Researcher: The target is a GNAT family acetyltransferase from Lactobacillaceae: MTKSITIRPCRKSENFSEISKLYLKTWKSAYKNLLPQNLLTQLNEHTWSPQKRWQNTLIAENDLKIIGVCSFGPSRSDMFSNYGEVYSIYIDPENQHIGAGSQLLKQALNDLRQHGYHSVFLWVLYNNMPAICFYKK

The starting design is an 82-residue minibinder: EVDYFDFYDKDGDKVKVDLDNGTLIKIKRDGDKRKRITFRAAILFDFDDDGTVTAVVVKIVEEEDDNGKRTIVIITLSLSSN

Predicted complex (target, then binder):
């Protein structure tokens, strides 16, 4: 039971400050070798507005702590106009490799398939090989 | 809401990153000319009739010069599920 990860829908009254801090922490960790450090230090909790997408967001929890967030919905891209899209997956760097990212992704893809999408895409930074390798599963 | 973040790489080229879709734009200068190179990568997931998920990586490189001439290269990389 020490690795009990719960995947649930985001609530309207969620602690969005905690979610914003998670975005900041994971973004800085994920891109520290891809973007200049002075750019990364300019990011803050107000860079993202997770409360605007709470209805299309899944939460991963471990021990009542939010360790992951995934948002998804209809494609925002003309290139993939009939696709579903995973907008983002953020996993706490300290809780990576325990399966939270895979569980979030699987649930998001299943939700999109049940909404009628036959194809789904997500953008990754072009040179982000670690993220690309993660999605090979 | 995040637009582009601008910076210069080690070669002095201006680089822009769009956080919403992970787009990387490089502005290269060659004398008086400049090129706009847009780099995008996506993972495409397809469901078959029994719910099996297959995934491929798509890399898209678009180059636009000062005259508006656009060259697009699309590279699809299959992901093995062995």
């Amino acid at each position: 039971m020490t690795k009990s990860i719960t995947i649930r829908p985001c609530r309207k009254s969620e602690n969005f400050s905690e979610i914003s801090k998670l975005y900041l922490k994971t973004w800085k960790s994920a891109y520290k070798n891809l973007l200049p450090q002075n750019l990364l230090t300019q990011l803050n909790e107000h860079t993202w507005s997770p409360q605007k997408r709470w209805q299309n967001t899944l939460i991963a929890e471990n021990d009542l702590k939010i360790i992951g967030v995934c948002s998804f919905g209809p494609s925002r891209s003309d290139m993939f106009s009939n696709y579903g899209e995973v907008y983002s997956i953020y996993i706490d760097p300290e809780n990576q490799h325990i399966g939270a990212g895979s569980q979030l992704l699987k649930q998001a893809l299943n939700d999109l398939r049940q909404h009628g999408y036959h194809s789904v895409f997500l953008w990754v930074l072009y040179n982000n090989m670690p993220a690309i390798c993660f999605y090979k599963k | 809401e995040v637009d582009y973040f601008d910076f210069y790489d080690k070669d002095g080229d201006k680089v822009k990153v769009d956080l919403d879709n992970g787009t990387l734009i490089k502005i290269k200068r060659d004398g008086d000319k400049r090129k706009r190179i847009t780099f995008r990568a996506a993972i495409l997931f397809d469901f078959d009739d029994d719910g099996t998920v297959t995934a491929v990586v798509v890399k898209i490189v678009e180059e636009e010069d000062d005259n508006g001439k656009r060259t697009i290269v699309i590279i699809t990389l299959s992901l093995s599920s062995n």

Where do they meet?

Modeller: The binder's fourth strand pairs with the target's backbone from His118 to Val124, and its side chains reach helix residues such as Leu105, Leu109 and Tyr135. The binder's first strand lies near the target's Leu35, Pro36 and Leu39. All structures and binding effects here are computed predictions, not measurements. Each mutant is compared with the template, the leading design at that point.

Researcher: Val57 in the binder's fifth strand touches the target's Ile132. What does Val57Tyr do?

Modeller: Predicted affinity hardly moves, so valine stays. The tyrosine keeps the Ile132 contact and hydrogen bonds to the backbone of the target's Tyr126, while the binder's Val61 loses touch with that residue. The changes may offset each other.

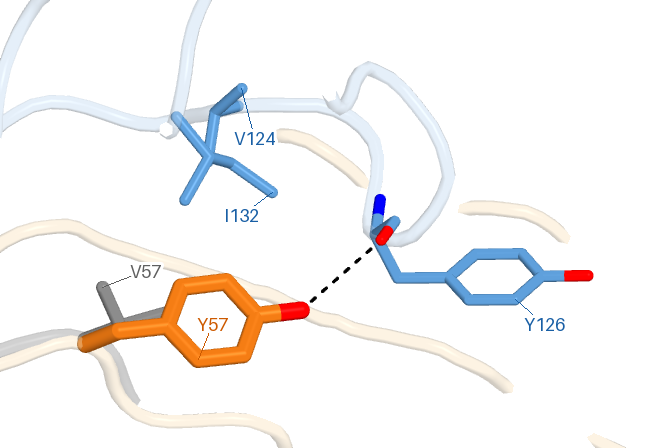
Val57Tyr near the target's Val124, Tyr126 and Ile132, with the old side chain gray, the new one orange and target residues blue. In every panel, a dashed line is a polar contact in that particular model; only those that persist from model to model count as bonds in the text.

Researcher: In the fourth strand, Phe45 rests against the target's Leu105, Leu109, Val120 and Leu122, with a backbone hydrogen bond to Val120. What about Phe45Trp?

Modeller: This mutant is expected to be a stronger binder and becomes the template. Tryptophan keeps those interactions and also reaches the target's Phe121 and Tyr135. Its larger ring system probably fills the hydrophobic space between strand and helices more completely.

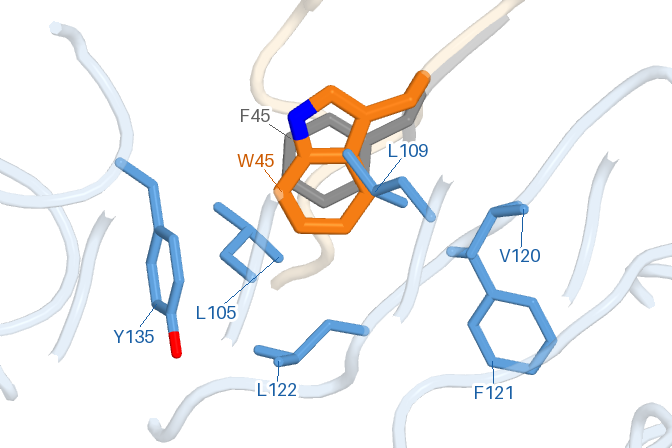
Phe45Trp among the target's Leu105, Leu109, Val120, Phe121, Leu122 and Tyr135.

Researcher: And Ile75Thr, in the sixth strand, where the isoleucine has no lasting contact with the target?

Modeller: The calculation shows no preference, and the template stands. Threonine doesn't engage the target either, so the added polarity probably matters little to the interface.

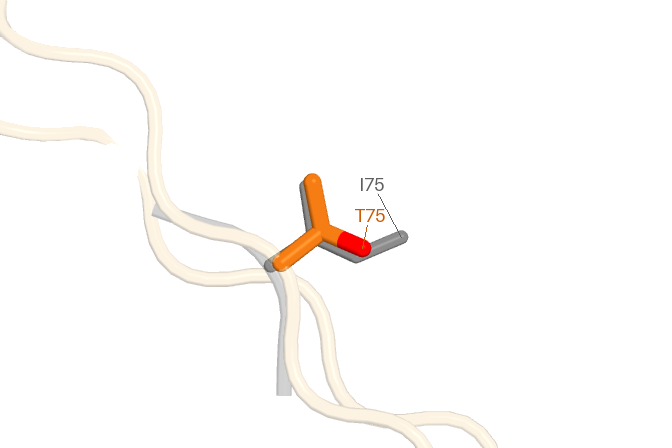
Ile75Thr, with no target residue close enough to draw.

Researcher: Val2, in a loop at the binder's beginning, just grazes the target's Thr47. How does Val2Glu fare?

Modeller: Predicted binding is about the same, and the edit is left out. The glutamate finds no regular partner, and the valine apparently had little to lose.

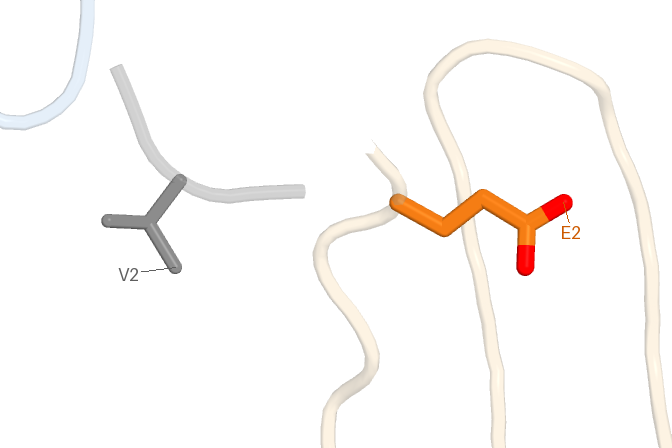
Val2Glu, with the old binder laid onto the new pose and no target residue near enough to show.

Researcher: Asp46 in the fourth strand hydrogen bonds to the target's Ser119. What happens with Asp46His?

Modeller: There is no clear predicted gain or loss, so aspartate remains. Histidine preserves the bond and adds contact with the target's Tyr83. Either polar side chain seems able to satisfy the serine.

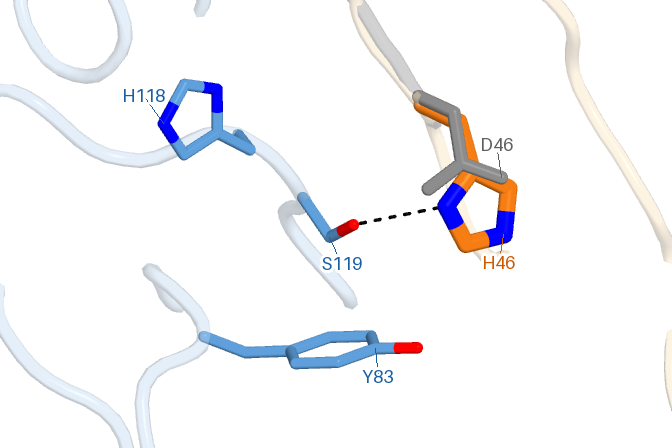
Asp46His beside the target's Tyr83, His118 and Ser119.

Researcher: Suppose Val2Glu is combined with Ala55Ile. The valine only brushes Thr47, and the fifth-strand alanine makes no consistent target contact.

Modeller: Predicted affinity rises, and both edits enter the template. Glu2 again has no regular partner, but Ile55 reaches the target's Lys136. Since Val2Glu alone was neutral, the isoleucine is the likelier cause, perhaps by lying against the hydrocarbon stretch of the lysine.

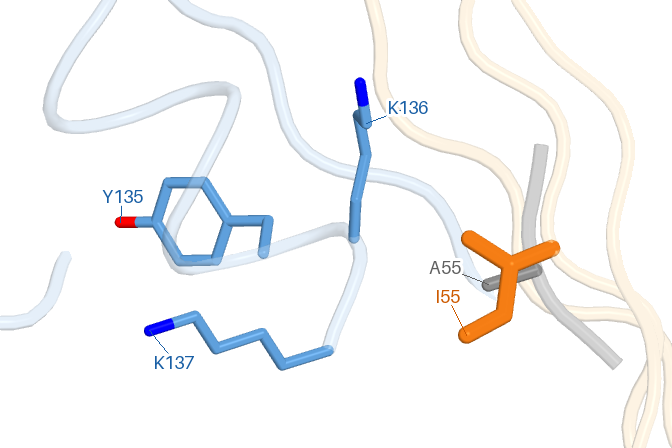
Ala55Ile near the target's Tyr135, Lys136 and Lys137.

Researcher: Trp45 sits among the target's Leu105, Leu109, Val120, Phe121, Leu122 and Tyr135. What does Trp45Met give?

Modeller: A large predicted loss, so tryptophan stays. Methionine retains the backbone bond, but touches only Leu109 and Val120. Being hydrophobic seems insufficient here: a slim, flexible chain probably cannot span the space that a broad ring covers.

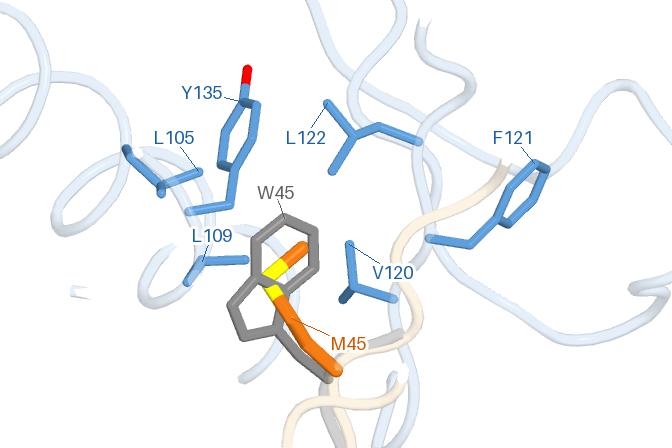
Trp45Met with the target's Leu105, Leu109, Val120, Phe121, Leu122 and Tyr135.

Researcher: The binder's loop residue Asp20 makes a backbone hydrogen bond with the target's Arg76. How about Asp20Gln?

Modeller: Predicted affinity holds level, and the template is unchanged. Glutamine leans against Arg76 without that bond. The negative charge appears dispensable in this template.

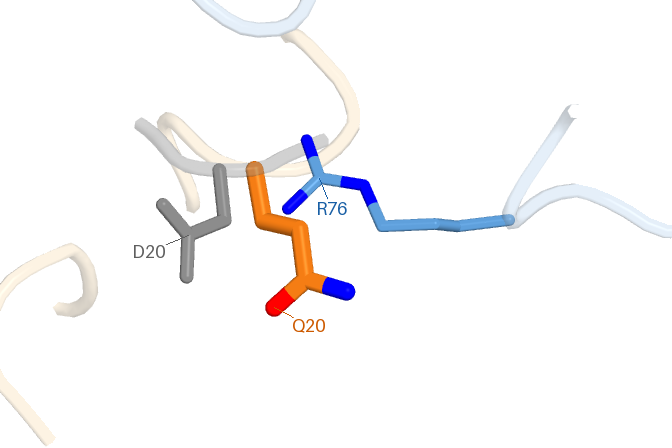
Asp20Gln next to the target's Arg76.

Researcher: Asp46 still bonds to Ser119. What does Asp46His do now that the template carries Glu2 and Ile55?

Modeller: Again the calculation is indifferent, and aspartate is retained. Histidine bonds to the serine and touches Tyr83 as before, which suggests that this extra contact is worth little.

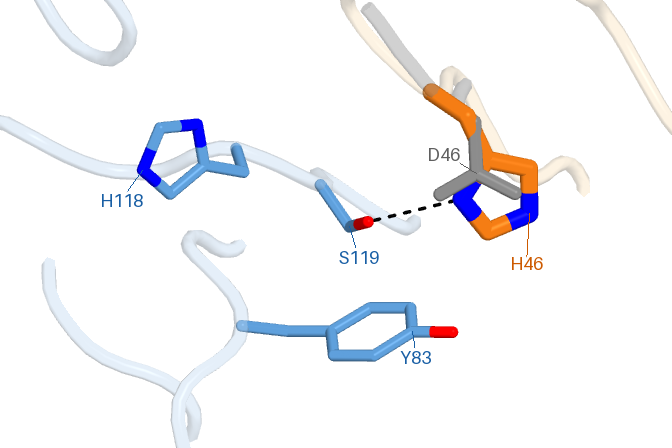
Asp46His with the target's Tyr83, His118 and Ser119.

Researcher: Farther along that strand, Asp48 has no persistent partner on the target. What about Asp48Gln?

Modeller: It makes no appreciable difference to predicted binding and isn't adopted. Glutamine also stays clear of the target, so the position probably lies outside the working interface.

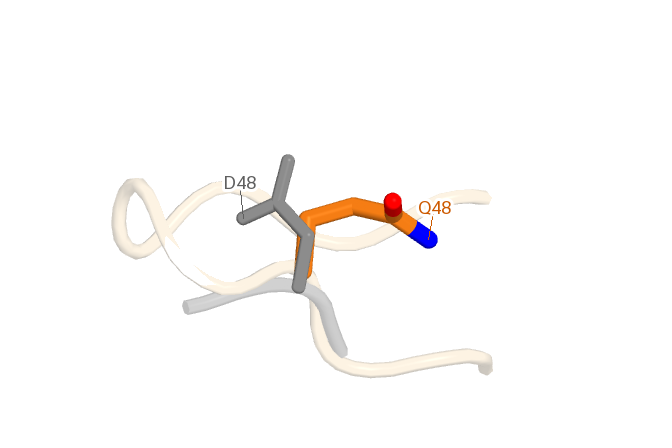
Asp48Gln, with no target residue within drawing range.

Researcher: Take Ile43Ala with Ile55Phe. Ile43, in the fourth strand, touches the target's Val124 and Tyr135 and pairs with the backbone of Leu122. Ile55 contacts Lys136.

Modeller: The pair is disfavored by the calculation, and both isoleucines stay. Ala43 keeps the backbone bond and Tyr135 but loses Val124, while Phe55 touches both Tyr135 and Lys136. The binder's Trp45 also loses the target's Phe121. Alanine may leave a gap, or the new ring may disturb its neighbors; this mutant cannot separate the two.

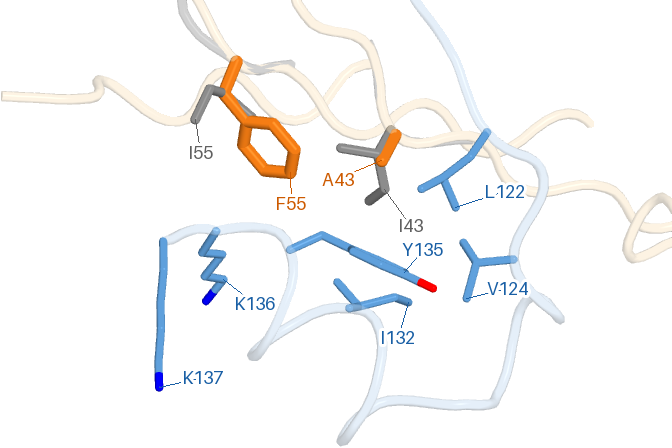
Ile43Ala and Ile55Phe near the target's Leu122, Val124, Ile132, Tyr135 and Lys136.

Researcher: And Phe7Tyr with Ile43Phe? Phe7, in the first strand, touches the target's Leu35 and Pro36, and Ile43 sits as before.

Modeller: Predicted binding is weaker, so neither is kept. Tyr7 trades Leu35 for Leu39, and Phe43 adds the target's Ile132 to the existing contacts. Meanwhile, the binder's Leu19 loses the target's Tyr31 and Leu125, and Asp20 loses its bond to Arg76. The added bulk may unsettle that binder loop, though either edit could be responsible.

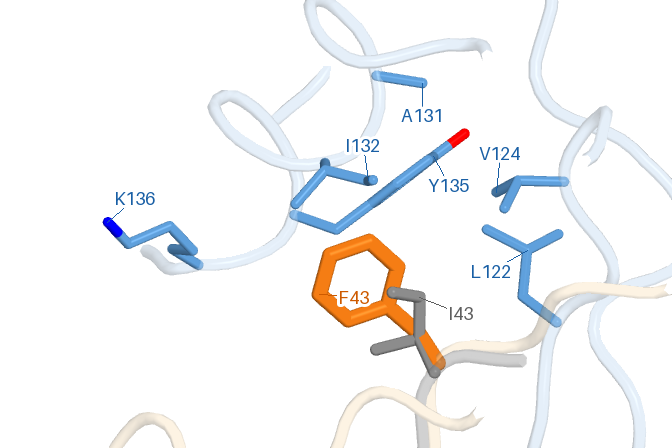
Ile43Phe among the target's Leu122, Val124, Ala131, Ile132, Tyr135 and Lys136.

Researcher: Phe39, in the fourth strand, lies against the target's Tyr126. What does Phe39Val do?

Modeller: Predicted affinity is essentially unchanged, so the template keeps phenylalanine. Valine still reaches Tyr126, suggesting that this contact doesn't require a ring. Elsewhere, the binder's Phe47 loses side-chain contact with the target's His118 and Val120.

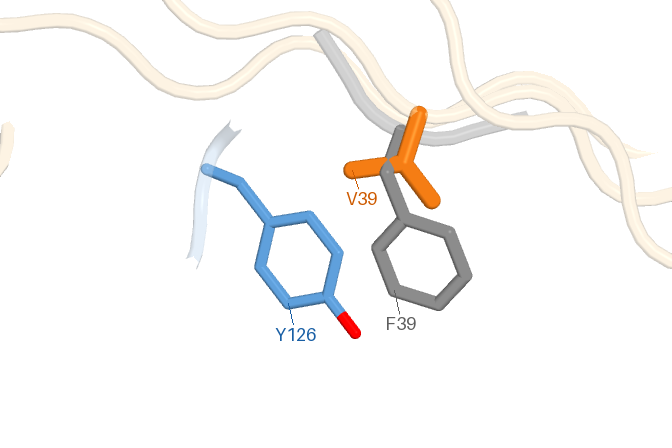
Phe39Val beside the target's Tyr126.

Researcher: What if Trp45, still between the target's strand and helices, is reverted by Trp45Phe?

Modeller: That mutant is expected to be a weaker binder, and tryptophan remains. Phenylalanine keeps most of the contacts, this time including Tyr135, but misses Phe121. The predicted order of tryptophan, then phenylalanine, then methionine fits a pocket that rewards broad aromatic surface.

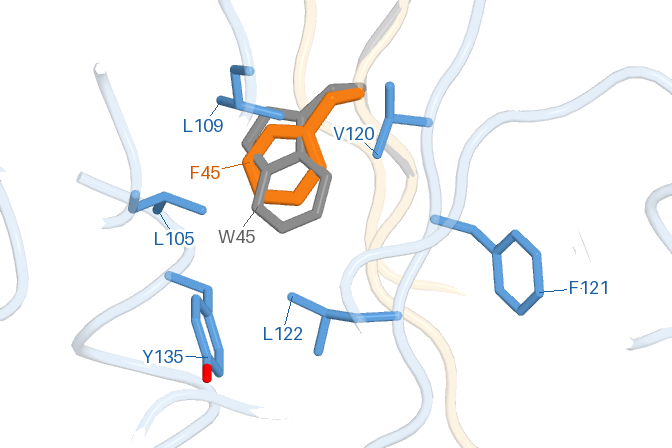
Trp45Phe amid the target's Leu105, Leu109, Val120, Phe121, Leu122 and Tyr135.

Researcher: Leu24 in the third strand touches the target's Leu125 and Tyr126. How does Leu24Ile compare?

Modeller: The two come out about even in the calculation, and leucine stays. Isoleucine holds Leu125 but lets go of Tyr126, which the binder's Val61 picks up, possibly compensating.

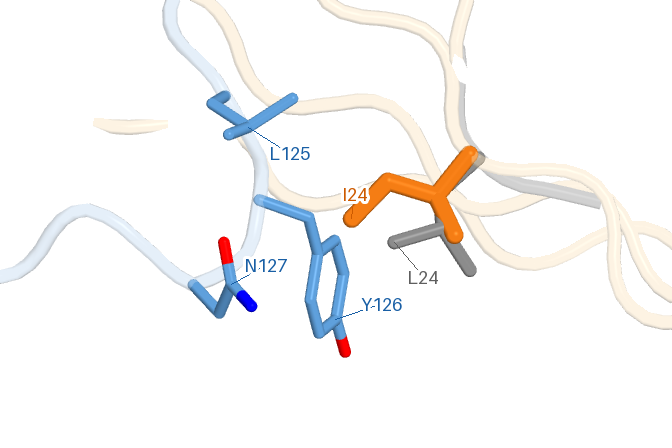
Leu24Ile near the target's Leu125, Tyr126 and Asn127.

Researcher: In the first strand, Phe5 contacts the target's Trp27, Leu39 and Leu43. What follows from Phe5Ile?

Modeller: A predicted gain, and this mutant is the new template. Isoleucine itself touches only Leu39, but the binder's Val17 now meets Trp27 and Leu39, and Glu2 reaches the target's Arg76. Some nearby contacts are lost, including Phe7 with Leu35. The smaller side chain may let this part of the binder settle into a better fit.

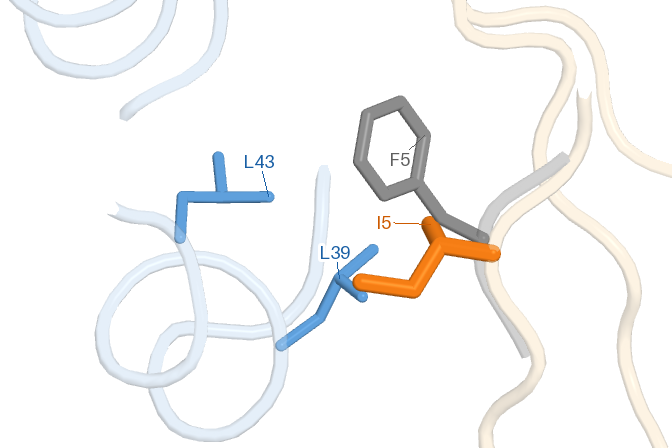
Phe5Ile by the target's Leu39 and Leu43, with the old binder laid onto the new pose.

Researcher: Consider Glu1Arg with Ala41Val. The terminal Glu1 lightly touches the target's Arg53 and Arg76, while Ala41, in the fourth strand, pairs with the backbone of Val124.

Modeller: Predicted affinity falls, so the template is unaltered. Arg1 finds no regular partner, and the binder's Glu2 and Val17 lose their recently gained contacts. Val41 keeps the backbone bond and adds side-chain contact with the target's Val124, Tyr126 and Ile132. Repulsion from the target's arginines is plausible, as is crowding by the valine, but neither edit is isolated.

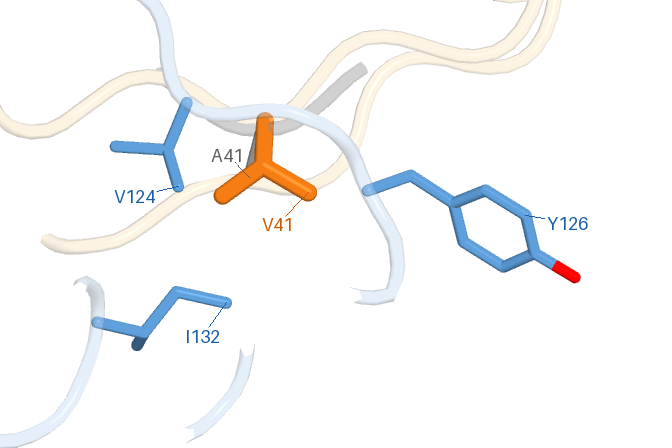
Ala41Val with the target's Val124, Tyr126 and Ile132.

Researcher: Phe39 still rests on Tyr126. What does Phe39Val do in the template containing Ile5?

Modeller: Here it is favored by the calculation and joins the template. Valine maintains the Tyr126 contact. The binder's Leu44 gains the target's Phe121 and Ile60 gains Phe80, although Ala42 loses Phe80, Ile43 loses Val124 and Ile55 loses Lys136. These shifts don't clearly explain the result. As the same edit was neutral earlier, its value may depend on Phe5Ile.

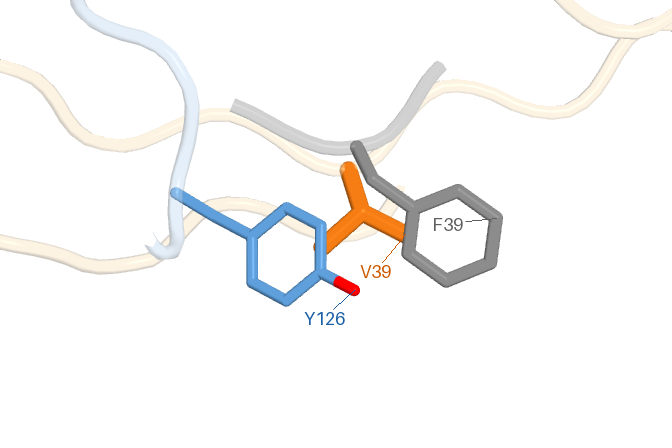
Phe39Val next to the target's Tyr126.

Researcher: Which design comes out best overall?

Modeller: That last mutant, carrying Val2Glu, Phe5Ile, Phe39Val, Phe45Trp and Ala55Ile. Its interface is confidently modelled, and its predicted binding is far stronger than the starting design's. Its sequence is: EEDYIDFYDKDGDKVKVDLDNGTLIKIKRDGDKRKRITVRAAILWDFDDDGTVTIVVVKIVEEEDDNGKRTIVIITLSLSSN

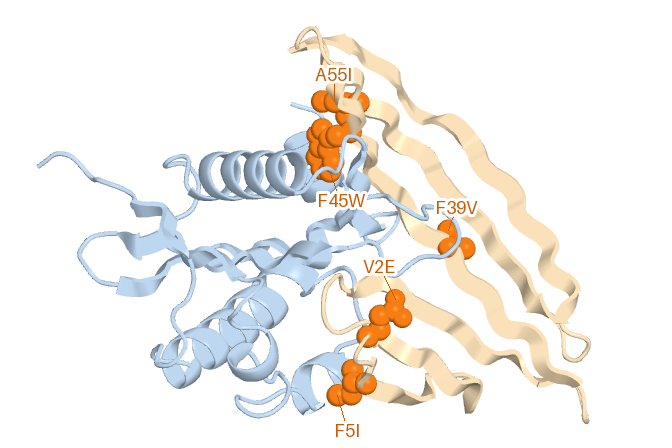
The final complex, with the target pale blue, the binder pale orange and side chains that differ from the start as orange spheres.

Researcher: So what does this target want from a binder?

Modeller: The predictions favor a strand whose backbone, at binder positions 41, 43, 45 and 47, pairs with the target's Val124, Leu122, Val120 and His118. The clearest side-chain preference is tryptophan at 45, filling the hydrophobic pocket. Around it, the favored design has isoleucine at 43 against Tyr135, leucine at 44 against Phe80 and Phe121, and phenylalanine at 47 against Leu109 and Arg113. Position 46 accepts aspartate or histidine as a partner for Ser119.

Away from that core, the calculations favor moderate aliphatic side chains: isoleucine at 5 and 55, and valine at 39 once Ile5 is present. In the final model, the binder's Asp20 forms salt bridges with the target's Arg53 and Arg76, although glutamine was tolerated there earlier.

The main thing the predictions warn against is shrinking Trp45. Alanine or phenylalanine at 43, phenylalanine at 55, tyrosine at 7, valine at 41 and arginine at 1 deserve caution, though each appears only in a disfavored pair. Extra contacts alone don't ensure a predicted gain, and edits away from the interface, at 48 and 75, make little difference.